Supplementary Note: Side-chain mutations in a nanobody modeled against a BolA-like protein

The target is a BolA-like protein from a eukaryote, possibly one domain of a longer chain.

Target sequence: MGVTKEKVESTLTSKLNPSHLEVIDTSGGCGAKFEIEIVSEQFEGKRLLARHRLVNAALEEEMKQIHALSIKKAMTPEQWKQQQESNAAA
Starting nanobody, numbered sequentially along the chain: QVQLQESGGGLVQPGGSLRLSCAASGDFSRRYREGWYRQSPGKQRELVATIFRSGKAIHVYSVKGRFTISRENAKNAWYLQMNSLKPEDTGVYYCHAFESISGQSWGQGTQVTVSS

Modelled complex:
């Protein structure tokens, strides 16, 4: 069996201290495929590849059972705030 | 500075219910999420549930379906409804507010004891 969405959520919350987090099970509830949006201060000063590595490292145990992980957003709080303000001004 | 005060802890039999409340005072406008953590004797403080500014709630798997976090923005308060309590839920429960990694606020803790 795969990993629960709740386990992925709690692990990311505990290890990466996000200000925003979305986790979607894209395997029909089987826990084998997930999409992630995450906003964390721990991404500050890091290029996108390094941010993805942080997420993968945080989920090291869960990754033993996850077939596919797609990180749709890995932003700093400042980047996310700027995106939200730009959308609102439009 | 945010100050947090818990209430609602106590002693309850297995299968019972408790409702924890957290009241916040101070500058409330910069928080991104609020939550509840717990600490059993000899263990580290662990996440129980958290609710983001968007209203999205996360509950750890061990309490899913039994505990529910909720928030009342007008009162600067959030709650943990705890049903179907088990001895494993025994511990000190802390309310938590998160602005940033360096800007976290914690309550003093309230004891929850589940014992027959």
């Amino acid at each position: 069996m795969g990993v629960t969405k709740e386990k992925v959520e709690s692990t990311l919350t505990s290890k990466l201290n996000p200000s925003h987090l979305e986790v979607i099970d894209t395997s029909g509830g089987c826990g084998a495929k997930f999409e992630i949006e995450i906003v964390s201060e721990q991404f500050e000063g890091k290029r996108l590849l390094a941010r993805h590595r942080l997420v993968n490292a945080a989920l090291e145990e869960e990754m033993k059972q996850i077939h596919a992980l797609s990180i749709k957003k890995a932003m700093t709080p400042e980047q996310w705030k700027q995106q939200q303000e730009s959308n609102a001004a439009a | 500075q945010v100050q947090l005060q818990e209430s609602g802890g106590g002693l309850v039999q297995p299968g019972g219910s408790l409702r924890l409340s957290c009241a916040a005072s101070g500058d409330f406008s910069r928080r991104y999420r609020e939550g509840w953590y717990r600490q059993s004797p000899g263990k580290q403080r662990e996440l129980v549930a958290t609710i983001f500014r968007s209203g999205k709630a996360i509950h750890v798997y061990s309490v899913k379906g039994r505990f529910t976090i909720s928030r009342e923005n007008a009162k600067n308060a959030w709650y943990l409804q705890m049903n179907s309590l088990k001895p494993e839920d025994t511990g000190v429960y802390y309310c938590h507010a998160f602005e940033s990694i360096s800007g976290q606020s914690w309550g003093q803790g309230t004891q929850v004891t589940v014992s027959s």

Both the complexes and the binding outcomes described here are computed predictions; none has been measured.

The entry for Ile58→Tyr/Glu99→Asp, made on the starting nanobody as the first reference, lists its predicted effect on binding as strongly unfavorable. In the reference, Ile58 in CDR2 lies against the target's helical residue Glu9, while Glu99 in CDR3 makes only marginal contact with the target's Glu41. The mutant's complex is not modeled with confidence, so its own contacts cannot be read. Tyrosine is bulkier than isoleucine and carries a polar hydroxyl, which may suit this spot poorly, but the pair does not show which mutation does the harm. The reference stays.

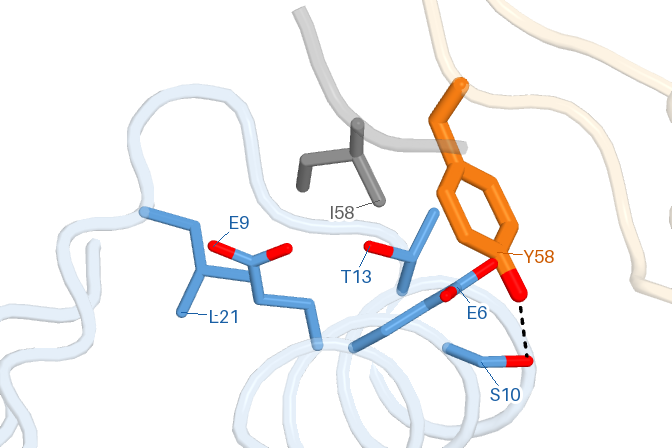
Close-up of Ile58→Tyr, with the old side chain in gray, the new one in orange and the target's Glu6, Glu9, Ser10, Thr13 and Leu21 in blue. Dashes in these pictures mark polar contacts in a single prediction; a bond that most other predictions lack is treated as absent in the text.

Phe98→Tyr/Ile101→Pro yields a binder that, compared to the reference, is predicted to grip the target far less firmly. Both residues sit in CDR3. In the reference, Phe98 packs against the target's Asn17 and Ser19, and Ile101 packs against Asn17 and Glu41 while its backbone hydrogen-bonds to Glu41. No reliable arrangement of the mutant complex emerges. Proline has no backbone N–H to offer, which may cost hydrogen bonding here, though the two mutations are not separated. Neither is kept.

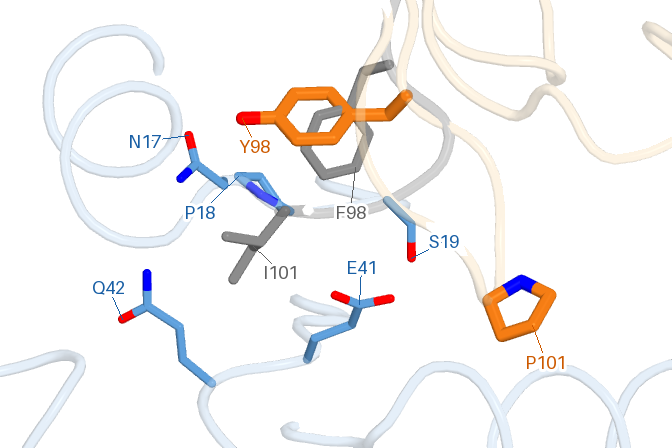
Close-up of Phe98→Tyr and Ile101→Pro, with the target's Asn17, Pro18, Ser19, Glu41 and Gln42.

What Ile58→Thr does, basically, is sharply reduce predicted binding. The isoleucine's packing against the target's Glu9 is the contact at stake, and the modeled complex with threonine is too uncertain to show what replaces it. Threonine is smaller and more polar, so it probably offers less hydrophobic surface to the helix. Ile58 remains in the reference.

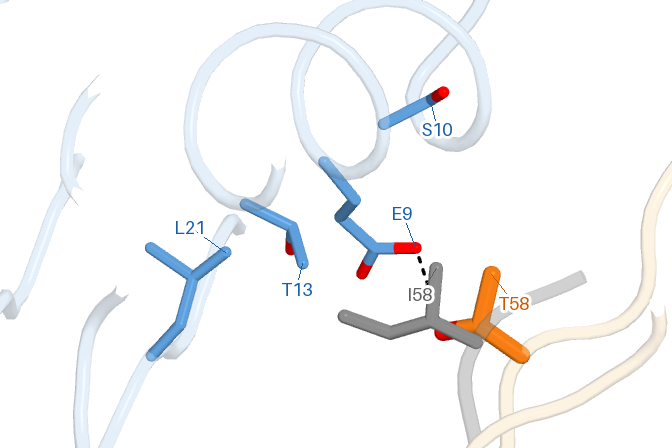
Close-up of Ile58→Thr, with the target's Glu9, Ser10, Thr13 and Leu21.

The entry for Phe52→Met lists its effect on predicted binding as strongly unfavorable. Phe52, in CDR2, packs across the target's Pro18, Ser19, His20 and Leu21, a stretch running from a loop into a strand. With methionine the model does not settle on a dependable complex. Methionine is also hydrophobic, so the likely loss is the flat aromatic ring. The reference keeps Phe52.

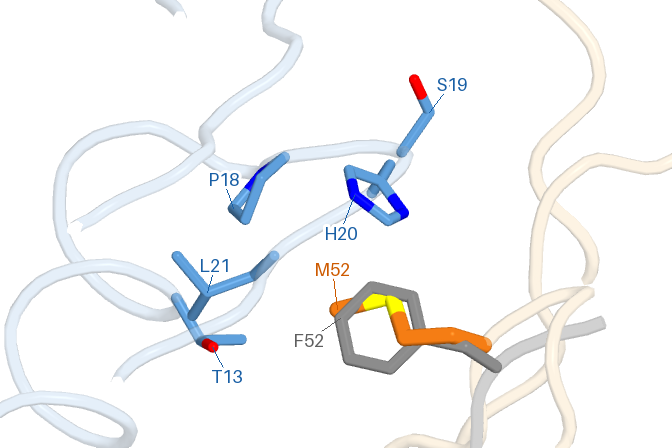
Close-up of Phe52→Met, with the target's Thr13, Pro18, Ser19, His20 and Leu21.

Ile58→Gln yields a binder that, compared to the reference, is modeled as gripping the target much less firmly. Here again the reference has Ile58 against the target's Glu9, and the mutant gives no pose that can be trusted. Glutamine's polar amide, in place of a purely hydrocarbon side chain, is a plausible cause. The mutation is dropped.

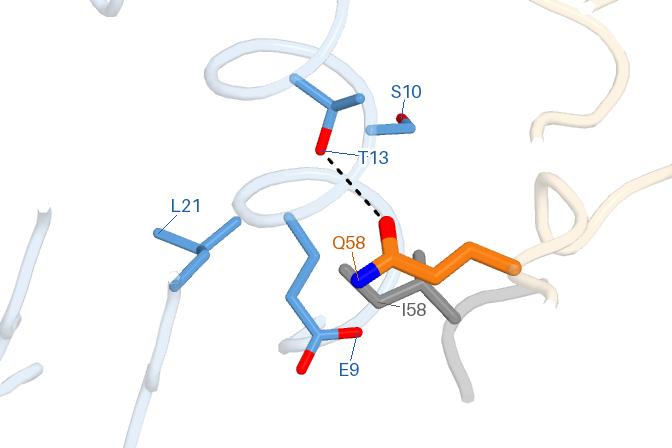
Close-up of Ile58→Gln, with the target's Glu9, Ser10, Thr13 and Leu21.

What Ser100→Thr does, basically, is cut predicted binding by a large margin. Ser100 is a CDR3 residue that only grazes the target's Glu41, and the threonine mutant has no confidently modeled complex. So slight a contact does not explain so large an effect, and the cause stays open. Ser100 is retained.

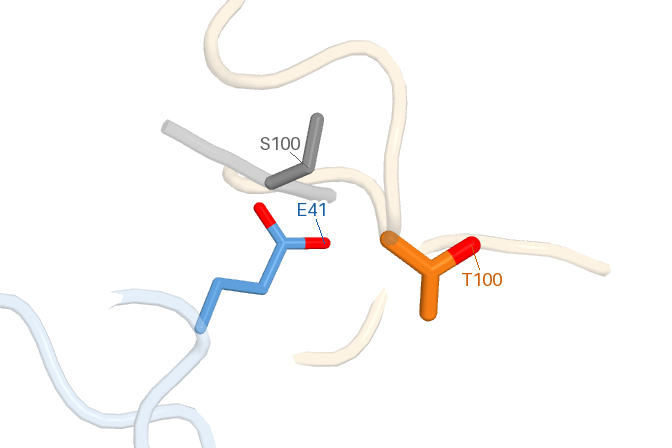
Close-up of Ser100→Thr, with the target's Glu41.

The entry for Arg33→Trp/Phe52→Asp lists its predicted effect on binding as strongly unfavorable. In the reference, the side chain of Arg33 in CDR1 hydrogen-bonds to the backbone of the target's Pro18, and Phe52 packs from Pro18 through Leu21. The mutant's placement on the target is unreliable. Aspartate puts a charge where an aromatic ring had been packing, a likely problem, but the share owed to Trp33 is unknown. Both mutations are discarded.

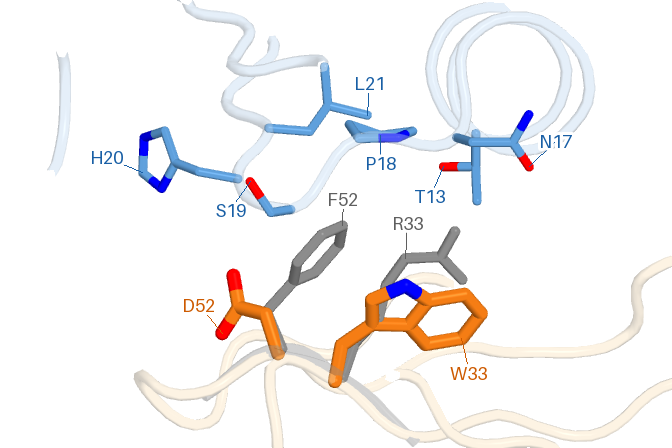
Close-up of Arg33→Trp and Phe52→Asp, the mutant laid onto the earlier design's pose, with the target's Thr13, Asn17, Pro18, Ser19, His20 and Leu21.

Tyr32→Leu yields a binder that, compared to the reference, is predicted to hold the target far less firmly. Tyr32, in CDR1, packs against the target's strand residue Ser19. The leucine mutant leaves the modeled complex unresolved. Leucine lacks the ring and hydroxyl of tyrosine, but whether either matters cannot be told from this contact. Tyr32 stays for now.

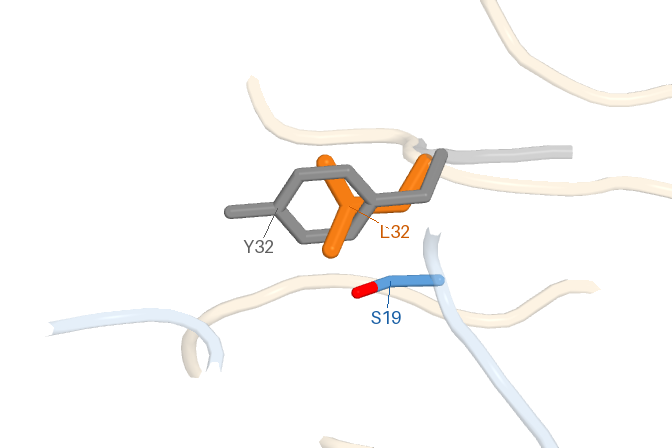
Close-up of Tyr32→Leu, with the target's Ser19.

What Arg31→Phe does, basically, is boost predicted binding. Residue 31 lies in CDR1 and has no lasting contact with the target either as arginine or as phenylalanine. The one recorded change is a loss elsewhere, where the binder's Lys56 no longer packs against the target's Glu22. The contacts therefore do not account for the gain. Phe31 is carried forward into the new reference.

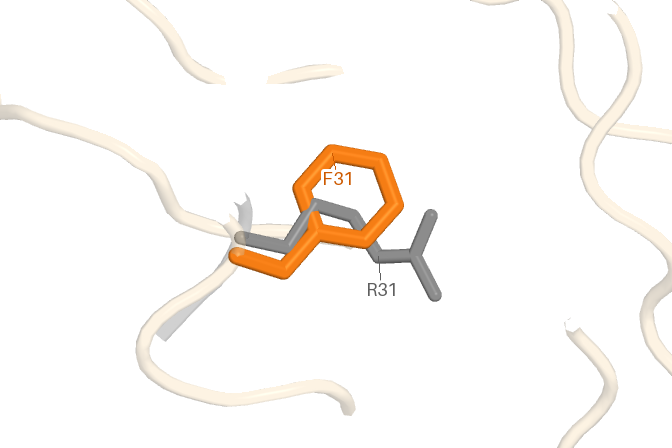
Close-up of Arg31→Phe, where no target residue is close enough to be drawn.

The entry for Tyr32→Ala, now made alongside Phe31, lists its effect on predicted binding as favorable. Alanine still packs against the target's Ser19, as tyrosine did, while the binder's Ile101 gives up its packing against Gln42. A large side chain is evidently not required for the Ser19 contact, but that alone does not explain an improvement, nor why leucine fared so badly when Arg31 was present. Ala32 joins Phe31 in the reference.

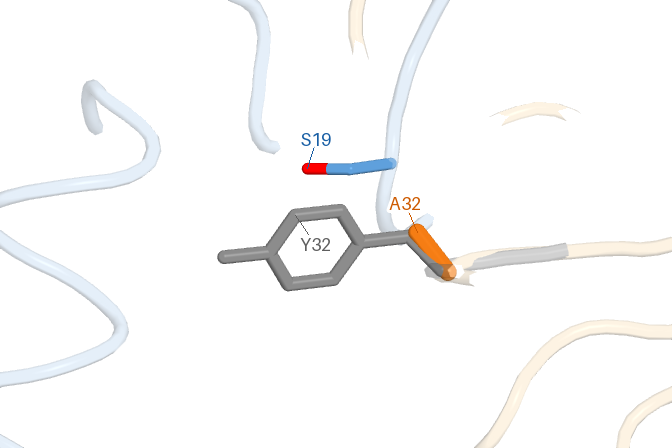
Close-up of Tyr32→Ala, with the target's Ser19.

Phe98→Tyr/Ile101→Val yields a binder that, compared to the reference, is modeled as gripping the target far less firmly. This time the contacts can be read. Tyr98 hydrogen-bonds to the backbone of the target's Asn17 and to Glu41, and still packs on Asn17, but loses Ser19. Val101 keeps the backbone hydrogen bond to Glu41 without the packing that isoleucine had on Asn17 and Glu41. The binder's Arg33 also gains a hydrogen bond to Asn17. The added polar contacts apparently do not repay the lost packing. The reference is unchanged.

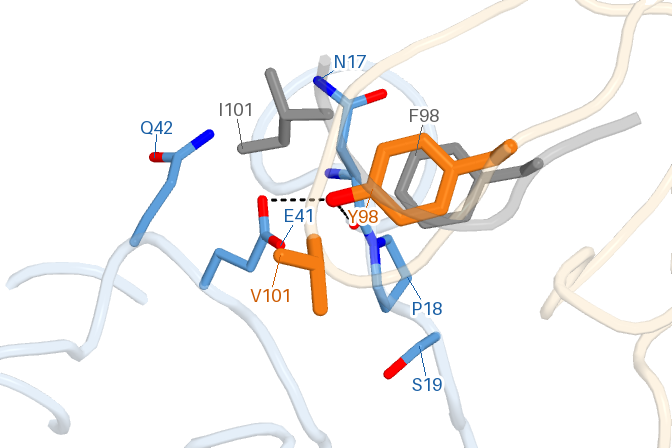
Close-up of Phe98→Tyr and Ile101→Val, with the target's Asn17, Pro18, Ser19, Glu41 and Gln42.

What Ser100→Asn does, basically, is leave predicted binding about as it was. Asparagine, like serine, makes only fleeting contact with the target's Glu41. It is larger but still polar and uncharged, and with so little contact to alter, a small effect is unsurprising. The mutation is not carried forward.

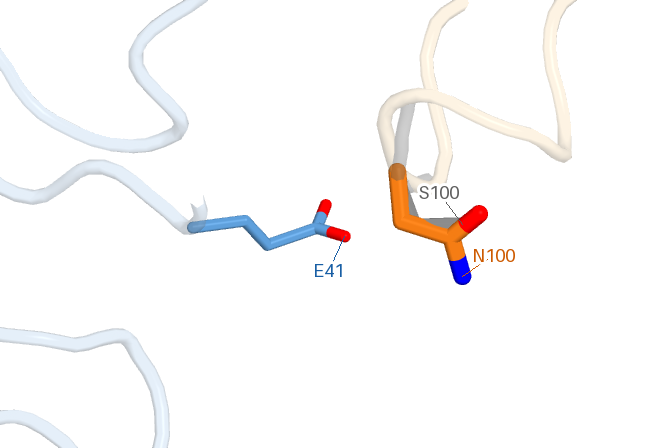
Close-up of Ser100→Asn, with the target's Glu41.

The entry for Phe98→Tyr lists its predicted effect on binding as strongly unfavorable. Alone, Tyr98 makes the same contacts as in the pair with Val101: hydrogen bonds to the backbone of the target's Asn17 and to Glu41, and packing on Asn17 but not Ser19. Ile101 also loses its packing on Asn17. The tyrosine is thus damaging without any change at position 101, perhaps because its hydroxyl puts a polar group where a plain aromatic ring fits better. Phe98 is kept.

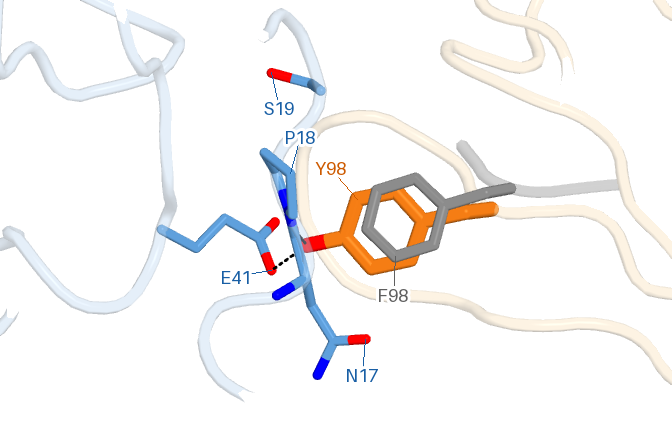
Close-up of Phe98→Tyr, with the target's Asn17, Pro18, Ser19 and Glu41.

Phe28→Ile/Gly103→Arg yields a binder that, compared to the reference, is predicted to grip the target more firmly. Residue 28 is in CDR1 and residue 103 in CDR3, and neither has a steady contact with the target before or after. The visible gain is indirect: the binder's Ile101 packs against the target's Gln42. That may contribute, but it does not show which mutation helps. Both Ile28 and Arg103 enter the reference, beside Phe31 and Ala32.

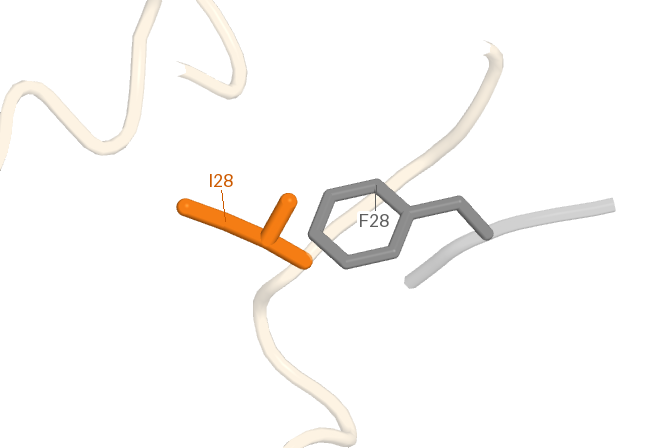
Close-up of Phe28→Ile, the old binder laid onto the new pose, where no target residue is close enough to be drawn.

What Arg33→Ser does, basically, is reduce predicted binding. The arginine side chain's hydrogen bond to the backbone of the target's Pro18 disappears, and serine finds no steady contact of its own. Serine is probably too short to replace it. Arg33 remains.

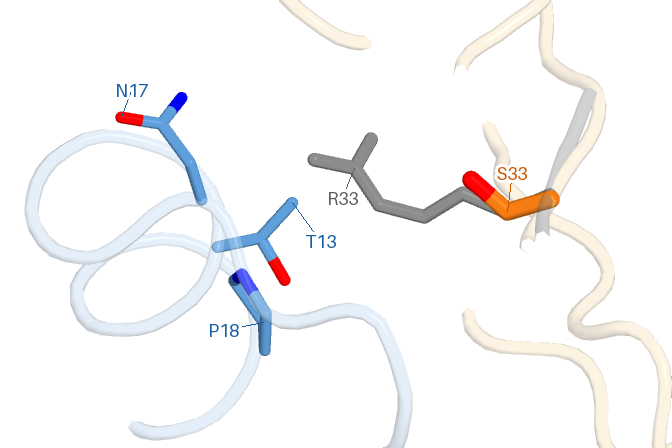
Close-up of Arg33→Ser, with the target's Thr13, Asn17 and Pro18.

The entry for Phe52→Val lists its effect on predicted binding as strongly unfavorable. The reference phenylalanine spans the target's Pro18, Ser19, His20 and Leu21, whereas the valine mutant has no convincing modeled complex. Valine is hydrophobic but small and without a ring, so it likely covers too little of this surface. Phe52 stays.

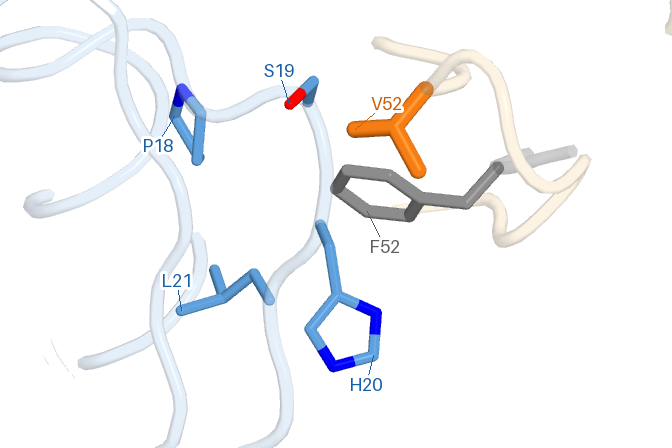
Close-up of Phe52→Val, with the target's Pro18, Ser19, His20 and Leu21.

Phe52→Glu yields a binder that, compared to the reference, is predicted to grip the target far less firmly. The same four-residue packing is at risk, and the mutant's pose is again too doubtful to interpret. Glutamate replaces an aromatic surface with a negative charge, which probably cannot pack there in the same way. The mutation is rejected.

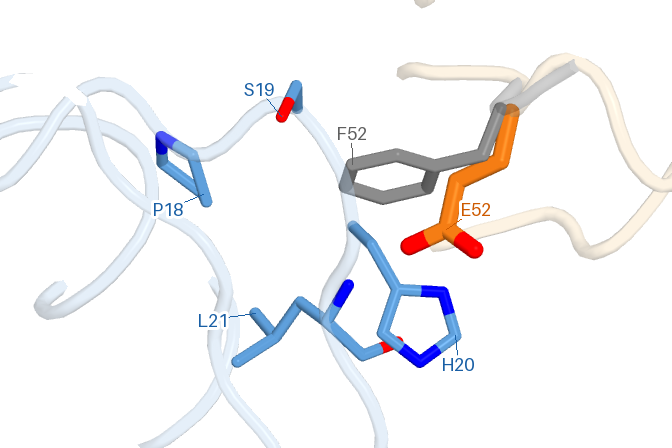
Close-up of Phe52→Glu, the mutant laid onto the earlier design's pose, with the target's Pro18, Ser19, His20 and Leu21.

What Ile101→Ser does, basically, is weaken predicted binding. The backbone hydrogen bond to the target's Glu41 survives, and serine adds another hydrogen bond to Glu41, but isoleucine's packing on Asn17, Glu41 and Gln42 is gone. The hydrophobic bulk seems to be worth more than the extra polar contact. Ile101 is retained.

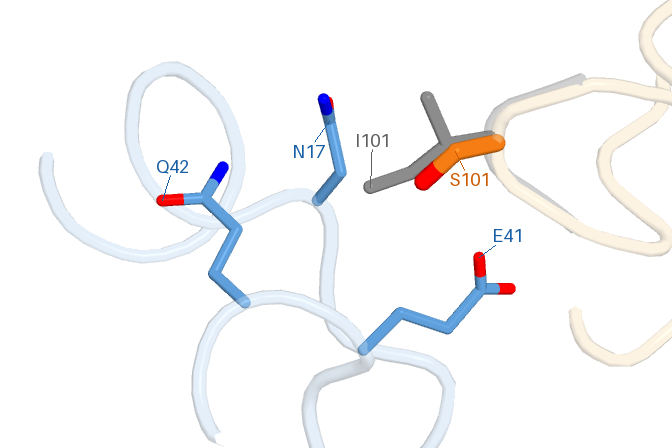
Close-up of Ile101→Ser, with the target's Asn17, Glu41 and Gln42.

The entry for Ser100→His lists its effect on predicted binding as null, or very nearly so. Histidine, though larger and aromatic, touches the target's Glu41 as lightly as serine does. With so little contact either way, the small effect is reasonable. The reference stands.

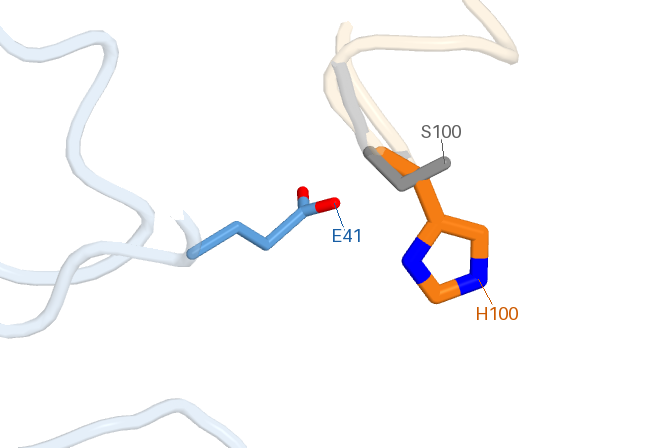
Close-up of Ser100→His, with the target's Glu41.

The best design overall is therefore the starting nanobody with Phe28→Ile/Arg31→Phe/Tyr32→Ala/Gly103→Arg. It is predicted to bind far better than the start, in a confidently modeled complex.

Final nanobody sequence: QVQLQESGGGLVQPGGSLRLSCAASGDISRFAREGWYRQSPGKQRELVATIFRSGKAIHVYSVKGRFTISRENAKNAWYLQMNSLKPEDTGVYYCHAFESISRQSWGQGTQVTVSS

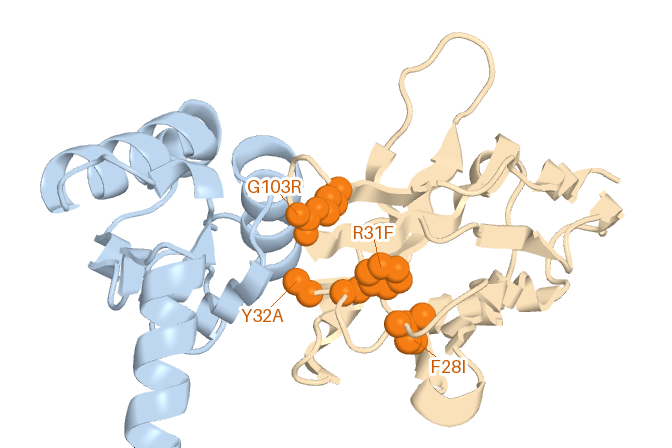
The whole final complex, with the target in pale blue, the binder in pale orange and the side chains that differ from the start shown as orange spheres.

Taken together, the predictions favor a binder that presents hydrophobic side chains at a few fixed positions on this target. Position 52 calls for phenylalanine against Pro18 to Leu21: methionine, valine and glutamate each fail alone, and aspartate fails in a pair. Position 58 favors isoleucine beside Glu9, since threonine and glutamine fail alone and tyrosine fails in a pair. Position 98 favors phenylalanine near Asn17, and tyrosine's additional hydrogen bonds do not rescue it. At position 101, isoleucine's packing near Asn17, Glu41 and Gln42 matters as well as its backbone hydrogen bond to Glu41.

Polar chemistry has a place where it meets a clear partner. Arg33 is favored for its hydrogen bond to the backbone of Pro18, and Lys64 forms a salt bridge with the target's Glu6, although position 64 is never varied. Position 32 accepts alanine against Ser19, with leucine doing badly only in the earlier background. Position 100 tolerates asparagine and histidine, while the poor result for threonine, also in an earlier background, remains unexplained. The gains from positions 28, 31 and 103 come without direct contact, so they are better treated as observations than as rules, and the shares of Ile28 and Arg103 are unknown. What the predictions advise against is trading the packing of Phe52, Ile58, Phe98 or Ile101 for polar or charged groups, even when new hydrogen bonds appear in return.